# Designing an antibody Fv against a Rhodoblastus PAS domain-containing protein

The site on this Rhodoblastus PAS domain-containing protein posed a problem of mixed chemistry. Aromatic and aliphatic side chains lay among arginines, acidic residues and the polar backbone of a strand, so a binder had to cover greasy surface while accommodating groups that are costly to remove from water.

Target sequence: MWQQGTIEVFRYWNRLRGARRAPDRSDIDPAAFSHLLSDAMILEADEAETYPLRVSCLRLNILFNHEQRARSFIDLFAREDRQEIRAVLRAAVREFHPVVAGVAAAPEGSETSPFELLLLPLFNGRDANPRILGALAPIAARQWFGETGASCLRLSSVRFLDA

Starting Fv: VH: QVQLVQSGAEVKKPGSSVKVSCKASGYGFALYGWHWVRQAPGQGLEWIGWILPILEIIEYNEKFKGKATITADESTNTAYMELSSLRSEDTAVYYCAREEILAYRFYWGQGTLVTVSS VL: DIQMTQSPSTLSASVGDRVTITCRSSQSLRNVLGINYLEWYQQKPGKAPKLLIYKADELESGVPARFSGSGSGTEFTLTISSLQPDDFATYYCFQLLKYPYTFGQGTKVEVK

Here is the predicted structure of the unmutated complex.
């Protein structure tokens, strides 16, 4: 179940927070994204609860065959899952819970590809919206979705790691 | 099918400590949650805590903080629970249980009877 | 802590009877995905608990179809449609939504 990419992101986040409930966004070393956290992303917990991607990752961009920066993370999910993923993200941020979720990606009419999604809360200084450090890792052998990429994500399971 | 084999029954004096082991067959030991549950004679089940070794997560029921210490040894595929400052009220069967995260399922060991006699 | 209360504590029944055990939680066990974090276990003397039902209503592999679970939120029911000799045991509900995970006090089903 646990993938190396999500393990590395969790261990980094956990080390940074120390005894606090979460690290600050500013504690994240930008070099870690280019070297250790290449599959990591950063979401904003905006007031409208659209959770835009402030930092996208190569894996997410390849999966959808498009750059995802600034897009709502919620909008990547199938319509029927959007209310649920929004509630998960809200809980992760407001209660400072690390979350792991099962997610499936599918092109239309094709076998789904399972992924592990990690969501880790971040403080973001005074007077700024909180952030979420995310990671998305494949559980099985990589599948190519051809020219169109995945059509959406499906949320299959959720675990709050310290709830 | 996974098998969990716990260490044998223990008889201990008050004030001593005991370390119960839970050895798992197969691969991927560190990827599972390892839970501990106790059952005092004639009583119900009580969750003590868990460890997820790969992420270095350990959580305790507040009632058992300071009493129980949960650890794991990935090299031997063995989860441990140590009970300190034993009292007669600690007499119970102690179960380990393996959880596959996100699957909502637990696989239980056979239990270890710890008897604390005054 | 989430309190789990089973009813009844003891139940006398005969082979062939329909048996119903109720479990109430002090907080909703239904998460944001609509999943109920409620399990039912059977335990016989000297044995580890055996999983019967997970997610409140999903039958575990190898468990006879006479067992079923229902309910959502704060009220849950385990039903045995026609009691068999092998079903005389103690039954526990278990919540795994929030730490500490907690069990009901148990329901002993015994021969009438």
């Amino acid at each position: 179940m646990w993938q190396q990419g999500t393990i590395e992101v969790f261990r980094y986040w956990n080390r940074l927070r120390g005894a606090r409930r979460a690290p600050d966004r500013s504690d994240i070393d930008p070099a870690a994204f280019s070297h250790l956290l290449s599959d990591a992303m950063i979401l904003e917990a905006d007031e409208a609860e659209t959770y835009p991607l402030r930092v996208s990752c190569l894996r997410l961009n390849i999966l959808f065959n498009h750059e995802q920066r600034a897009r709502s993370f919620i909008d990547l999910f199938a319509r029927e899952d959007r209310q649920e993923i929004r509630a998960v993200l809200r809980a992760a941020v407001r209660e400072f819970h690390p979350v792991v979720a099962g997610v499936a990606a599918a092109p239309e009419g094709s076998e789904t590809s399972p992924f592990e999604l990690l969501l880790l809360p971040l403080f973001n200084g005074r007077d700024a919206n909180p952030r979420i450090l995310g990671a998305l890792a494949p559980i099985a052998a990589r599948q190519w979705f051809g020219e169109t990429g995945a059509s959406c994500l499906r949320l299959s399971s959720v675990r709050f790691l310290d709830a | 099918q996974v098998q969990l084999v716990q260490s044998g029954a223990e008889v201990k004096k008050p004030g001593s400590s005991v370390k119960v082991s839970c050895k798992a067959s197969g691969y991927g030991f560190a990827l599972y949650g390892w839970h501990w549950v106790r059952q005092a004679p004639g009583q119900g089940l009580e969750w003590i805590g868990w460890i997820l070794p790969i992420l270095e997560i350990i959580e305790y029921n507040e009632k058992f903080k300071g009493k129980a210490t949960i650890t794991a040894d990935e090299s031997t595929n063995t989860a441990y629970m140590e009970l300190s400052s034993l009292r007669s009220e600690d007499t119970a069967v102690y179960y380990c249980a393996r959880e596959e995260i996100l699957a909502y399922r637990f696989y239980w060991g056979q239990g270890t009877l710890v008897t604390v006699s005054s | 802590d989430i309190q789990m209360t089973q009813s009844p504590s003891t139940l006398s029944a005969s082979v062939g009877d329909r048996v119903t055990i109720t479990c109430r939680s002090s907080q909703s066990l239904r998460n944001v995905l609509g999943i109920n974090y409620l399990e039912w276990y059977q335990q016989k003397p000297g044995k580890a608990p055996k999983l019967l039902i997970y997610k409140a209503d999903e039958l575990e592999s190898g468990v006879p179809a006479r067992f079923s679970g229902s309910g959502s939120g704060t009220e849950f029911t385990l039903t045995i449609s026609s009691l068999q000799p092998d079903d005389f045991a103690t039954y526990y509900c278990f919540q795994l939504l929030k730490y500490p995970y907690t069990f009901g006090q148990g329901t002993k089903v015994e021969v009438k």

All structures were computed rather than measured, as was every verdict on whether a mutation strengthened binding, weakened it or left it alone. The prefixes H: and L: mark the binder's heavy and light chains, and unprefixed residues belong to the target. Numbering runs sequentially along each chain and follows no antibody scheme.

In the starting model, CDR-H2 covered Trp2, Ile7 and Phe10, while CDR-H3 lay against the strands carrying Val100 and Arg159. CDR-L1 reached the helix bearing Glu84 and Ala87, and CDR-L3 met Arg159 and the C-terminal loop. Each trial was built on and compared with the baseline, the best design up to that point.

## 1. H:p.Ile54Val

With H:p.Ile54Val in CDR-H2, the Fv was expected to be a stronger binder, and it became the baseline. Valine, one carbon smaller but still β-branched, kept the packing against Trp2 and Ile7 and the hydrogen bond from its backbone to Arg11. Elsewhere, H:Glu59 gained contact with Asp162, and L:Tyr99 lost a hydrogen bond to the Leu161 backbone. These contacts did not clearly explain the gain.

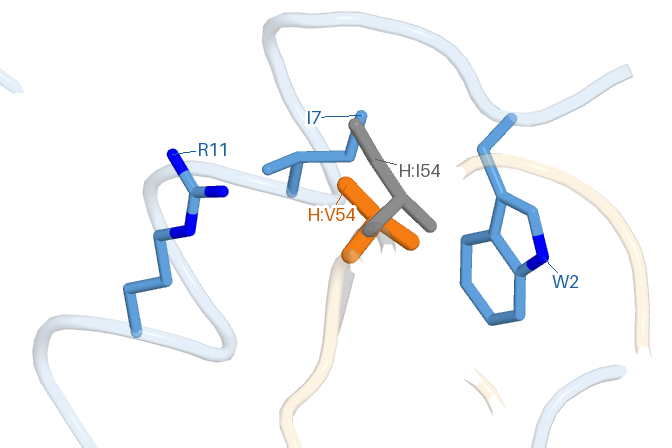
H:p.Ile54Val is shown with the old side chain in gray, the new one in orange, and target residues Trp2, Ile7 and Arg11 in blue. The close-ups each come from a single predicted structure, whose polar contacts are dashed; only those that persist from model to model count as bonds in the text.

## 2. H:p.Glu99Asp

The CDR-H3 variant H:p.Glu99Asp was expected to be a weaker binder and was set aside. Glutamate had formed a salt bridge with Arg159. Aspartate offered the same charge with one methylene less, so reach or geometry may have mattered, but the variant could not be placed reliably enough to tell.

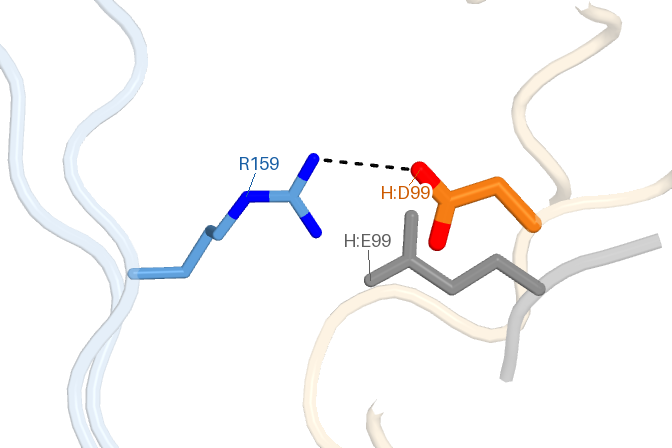
H:p.Glu99Asp is shown beside target residue Arg159.

## 3. H:p.Ile101His

H:p.Ile101His, also in CDR-H3, gave what was expected to be a far weaker binder, and the baseline stood. Isoleucine had rested against Arg159, whereas the histidine variant yielded no trustworthy model of the complex. A flat, polar ring was plausibly a poor substitute for a branched hydrocarbon here.

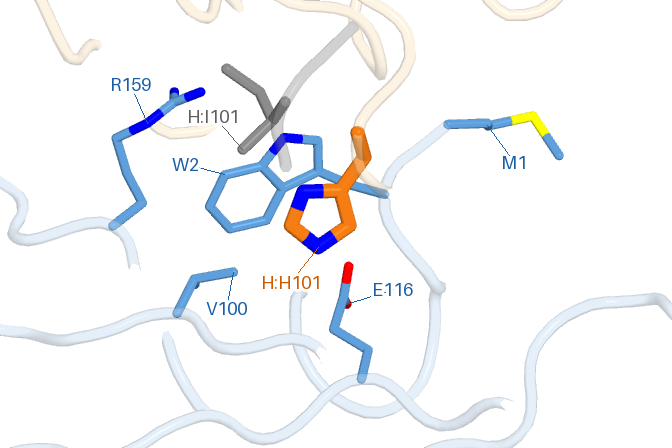
H:p.Ile101His appears among Met1, Trp2, Val100, Glu116 and Arg159.

## 4. H:p.Leu55Asp

The Fv carrying H:p.Leu55Asp in CDR-H2 was expected to be a much weaker binder and was dropped. Leucine had lain against the rings of Trp2 and Phe10. The variant's position on the target was uncertain, but a carboxylate in that nonpolar patch would probably have shed water with little in return.

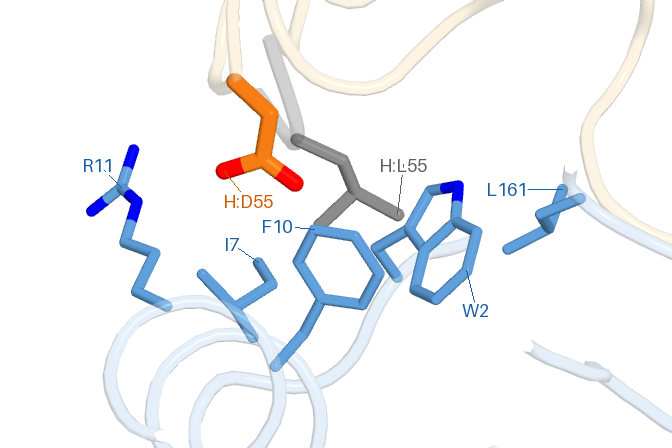
The H:p.Leu55Asp variant is laid onto the earlier design's pose, with Trp2, Ile7, Phe10, Arg11 and Leu161 drawn.

## 5. L:p.Tyr99Leu

A weaker binder was expected from L:p.Tyr99Leu in CDR-L3, so tyrosine stayed. It had hydrogen-bonded to Arg159 and touched Asp162, while leucine made no lasting contact with the target. The contacts of H:Ile57 with Leu161 and H:Glu59 with Asp162 also disappeared. Tyrosine's ring and hydroxyl may have helped either directly or by supporting the surrounding interface.

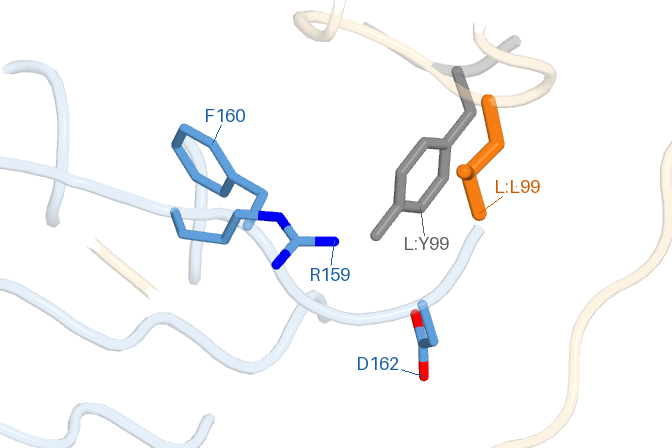
L:p.Tyr99Leu is shown with Arg159, Phe160 and Asp162.

## 6. H:p.Trp50Tyr

After H:p.Trp50Tyr in CDR-H2, the design was expected to be a far weaker binder and was not kept. Tryptophan had packed against Arg159, and no dependable arrangement emerged for the variant. An indole offers arginine a broader surface than a phenol does, which may be why aromatic character alone was not enough.

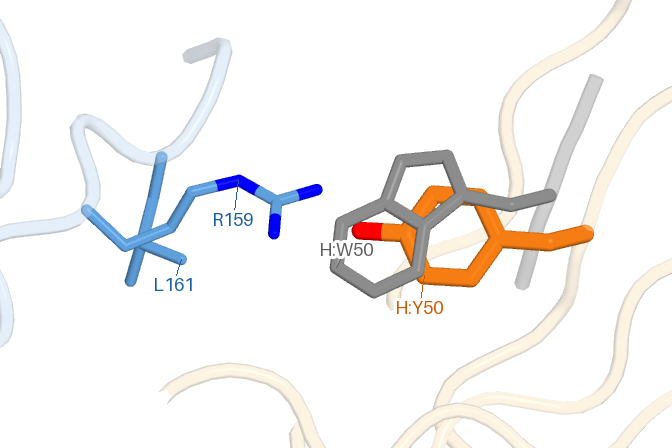
H:p.Trp50Tyr appears next to Arg159 and Leu161.

## 7. H:p.Leu31Lys

The CDR-H1 variant H:p.Leu31Lys was expected to be a stronger binder and took over as the baseline. Leucine had simply leaned on Met1 and Trp2. Lysine touched Met1 and Ile7, hydrogen-bonded to Gln4, and shared a backbone-to-backbone hydrogen bond with Trp2. Its hydrocarbon stem and polar tip seemed to suit an N-terminal segment offering both kinds of partner.

The wider interface shifted too. H:Glu56 gained a salt bridge with Arg11, H:Glu100 a hydrogen bond to the Met1 backbone, and the H:Ile101 backbone one to Arg159. Meanwhile, H:Trp50, H:Ile57 and H:Glu59 lost their packing against Arg159, Leu161 and Asp162, respectively. The benefit therefore may not have been purely local.

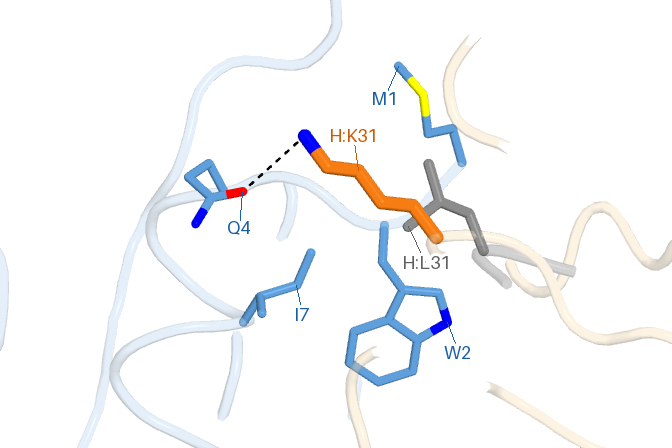
H:p.Leu31Lys is shown with Met1, Trp2, Gln4 and Ile7.

## 8. H:p.Glu99Asp

On the new baseline, H:p.Glu99Asp was expected to make a far weaker binder, and glutamate was retained. Both acids formed the salt bridge with Arg159. In the variant, however, H:Lys31 lost Gln4 and Ile7 and rearranged its contacts with Trp2, which H:Val54 now also touched. The shorter acid may have reached the arginine only at a cost to the fit elsewhere.

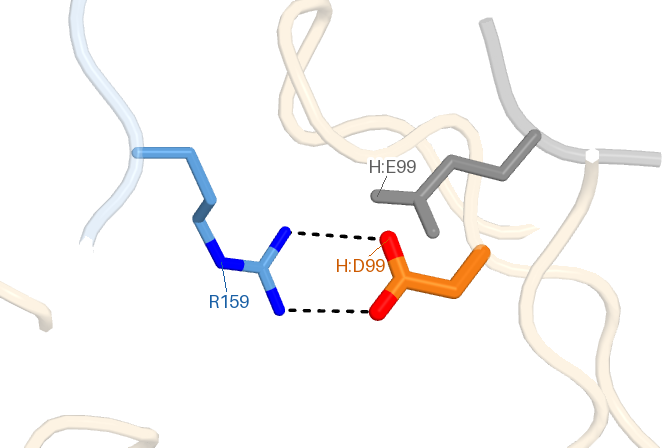
H:p.Glu99Asp is drawn with Arg159 of the target.

## 9. H:p.Ile101Asn

H:p.Ile101Asn produced a design expected to be a much weaker binder, leaving the baseline unchanged. Isoleucine had contacted Trp2, Val100 and Arg159, with its backbone hydrogen-bonded to the arginine. Asparagine kept only Trp2 and formed a hydrogen bond to Glu116. Also lost were the salt bridge from H:Glu56 to Arg11 and the hydrogen bonds from the H:Leu102 backbone to Ser157 and from L:Tyr101 to Arg159. Together with the histidine result, this suggested that the position needed nonpolar bulk more than an extra polar partner.

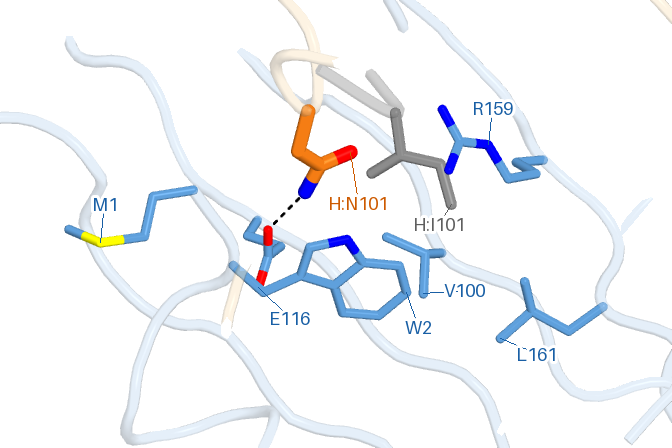
H:p.Ile101Asn appears among Met1, Trp2, Val100, Glu116, Arg159 and Leu161.

## 10. L:p.Tyr99Leu

When L:p.Tyr99Leu was repeated on this baseline, the result was expected to be a far weaker binder and was discarded. Here tyrosine had no persistent target contact, and leucine merely grazed Asp162. H:Glu56 lost its salt bridge with Arg11, and H:Leu102 lost contact with Gly102. Direct contacts did not account for so large a penalty, and the ring may instead have helped hold neighboring loops in shape.

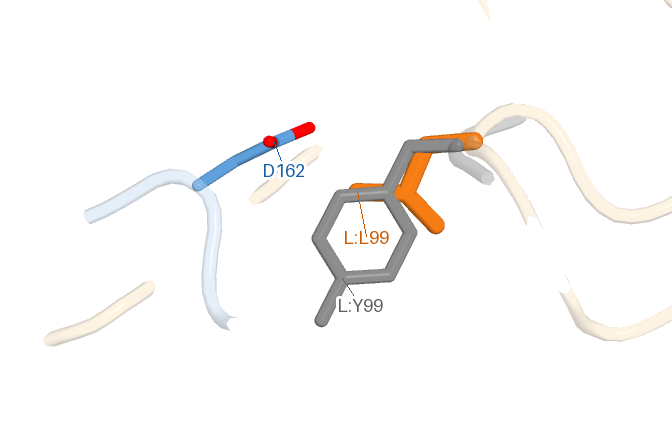
L:p.Tyr99Leu is shown near Asp162.

## 11. L:p.Asn31Phe

With L:p.Asn31Phe in CDR-L1, the Fv was expected to be a stronger binder, and the mutation was carried forward. Asparagine had made no consistent contact, whereas phenylalanine settled against Ala87, Val88, Ala91 and Phe160. The gain probably came from covering this hydrophobic patch between helix and strand. H:Trp50 also regained Arg159. H:Lys31 lost Gln4 and Ile7 but packed against Trp2, and now bonded to that residue's backbone through its side chain.

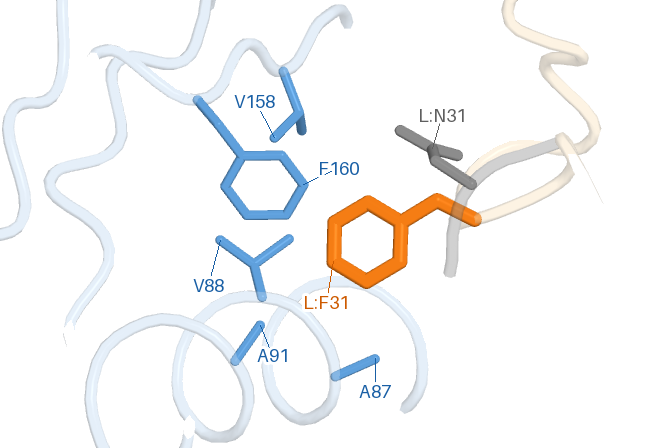
L:p.Asn31Phe is shown with Ala87, Val88, Ala91, Val158 and Phe160.

## 12. H:p.Lys31Pro

A far weaker binder was expected from H:p.Lys31Pro, so lysine remained. Proline still touched Trp2 but gave up the Met1 contact and the hydrogen bond to the Trp2 backbone. H:Leu55, H:Glu59 and H:Leu102 lost contact with Ile7, Asp162 and Val158, respectively. Proline cannot donate a hydrogen bond, and its ring restricts the backbone, either of which could have contributed.

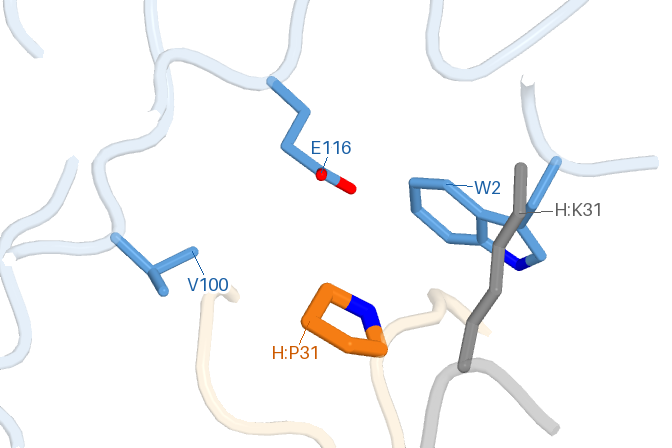
H:p.Lys31Pro is shown with the old binder laid onto the new pose, alongside Trp2, Val100 and Glu116.

## 13. H:p.Leu102Tyr

The CDR-H3 variant H:p.Leu102Tyr was expected to be a much weaker binder and went no further. Leucine had nestled against Val100, Ala101, Ser157, Val158 and Arg159. Tyrosine exchanged all of this for a hydrogen bond to Glu116, while L:Phe31 lost Ala91 and L:Leu97 lost Phe160. The longer, rigid side chain apparently did not fit leucine's place on the strands.

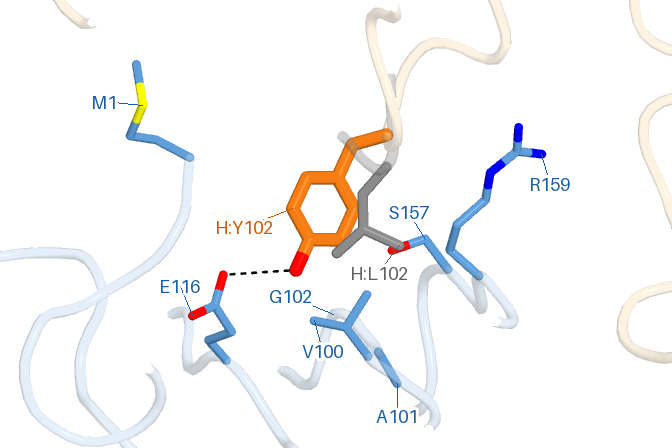
H:p.Leu102Tyr appears with target residues including Val100, Ala101, Glu116, Ser157 and Arg159.

## 14. L:p.Leu33Ile

L:p.Leu33Ile in CDR-L1 was expected to give a binder of about equal strength, and the baseline was kept. Isoleucine preserved the hydrogen bond from its backbone to Glu84 and the packing against Glu84, Leu155 and Ser156, and it added Ser157. However, L:Phe31 lost Ala87 and Ala91, and L:Leu97 lost Phe160. The gains and losses from moving the branch point may have roughly cancelled.

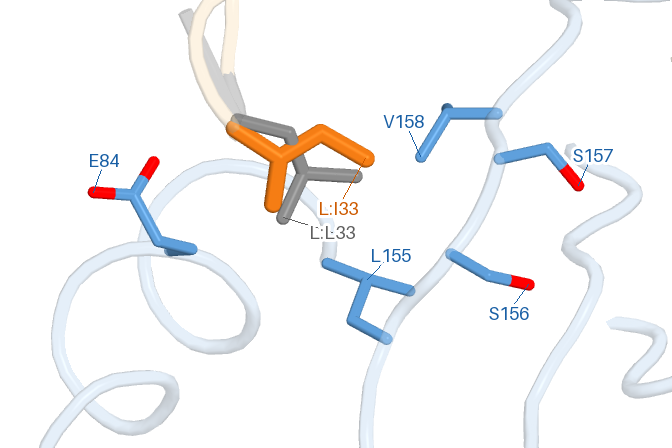
L:p.Leu33Ile is shown with Glu84, Leu155, Ser156, Ser157 and Val158.

## The final design

The best design combined H:p.Leu31Lys/H:p.Ile54Val/L:p.Asn31Phe. It was expected to be a far stronger binder than the starting Fv, and its interface was modelled with confidence.

Final Fv: VH: QVQLVQSGAEVKKPGSSVKVSCKASGYGFAKYGWHWVRQAPGQGLEWIGWILPVLEIIEYNEKFKGKATITADESTNTAYMELSSLRSEDTAVYYCAREEILAYRFYWGQGTLVTVSS VL: DIQMTQSPSTLSASVGDRVTITCRSSQSLRFVLGINYLEWYQQKPGKAPKLLIYKADELESGVPARFSGSGSGTEFTLTISSLQPDDFATYYCFQLLKYPYTFGQGTKVEVK

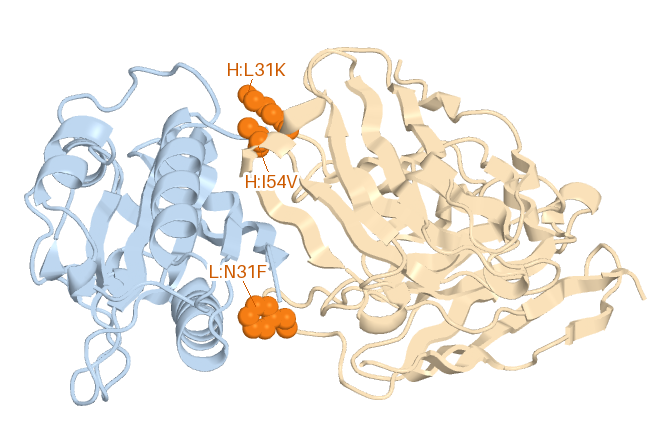
The whole final complex is shown with the target in pale blue, the binder in pale orange, and the side chains that differ from the start as orange spheres.

## What the target wanted from a binder

Around Arg159, the predictions favored a closely fitted surround: glutamate at H:99 for the salt bridge, tryptophan at H:50, and branched aliphatic side chains at H:101 and H:102. L:Tyr99 and L:Tyr101 added hydrogen bonds to the arginine, and H:Tyr104 and L:Tyr37 engaged the adjacent Val158 backbone, although of these tyrosines only L:Tyr99 was tested.

Near the target's N terminus, the models preferred valine at H:54 and leucine at H:55 over the patch formed by Trp2, Ile7 and Phe10, with lysine at H:31 providing both packing and a hydrogen bond. On the light-chain side, they favored phenylalanine at L:31 against Ala87, Val88, Ala91 and Phe160, and accepted either leucine or isoleucine at L:33.

The predictions argued against shortening the acid at H:99, shrinking the aromatic residues at H:50 or L:99, and placing aspartate at H:55, polar side chains at H:101, tyrosine at H:102 or proline at H:31. In neither variant that gained a hydrogen bond to Glu116 did it make up for the lost nonpolar packing.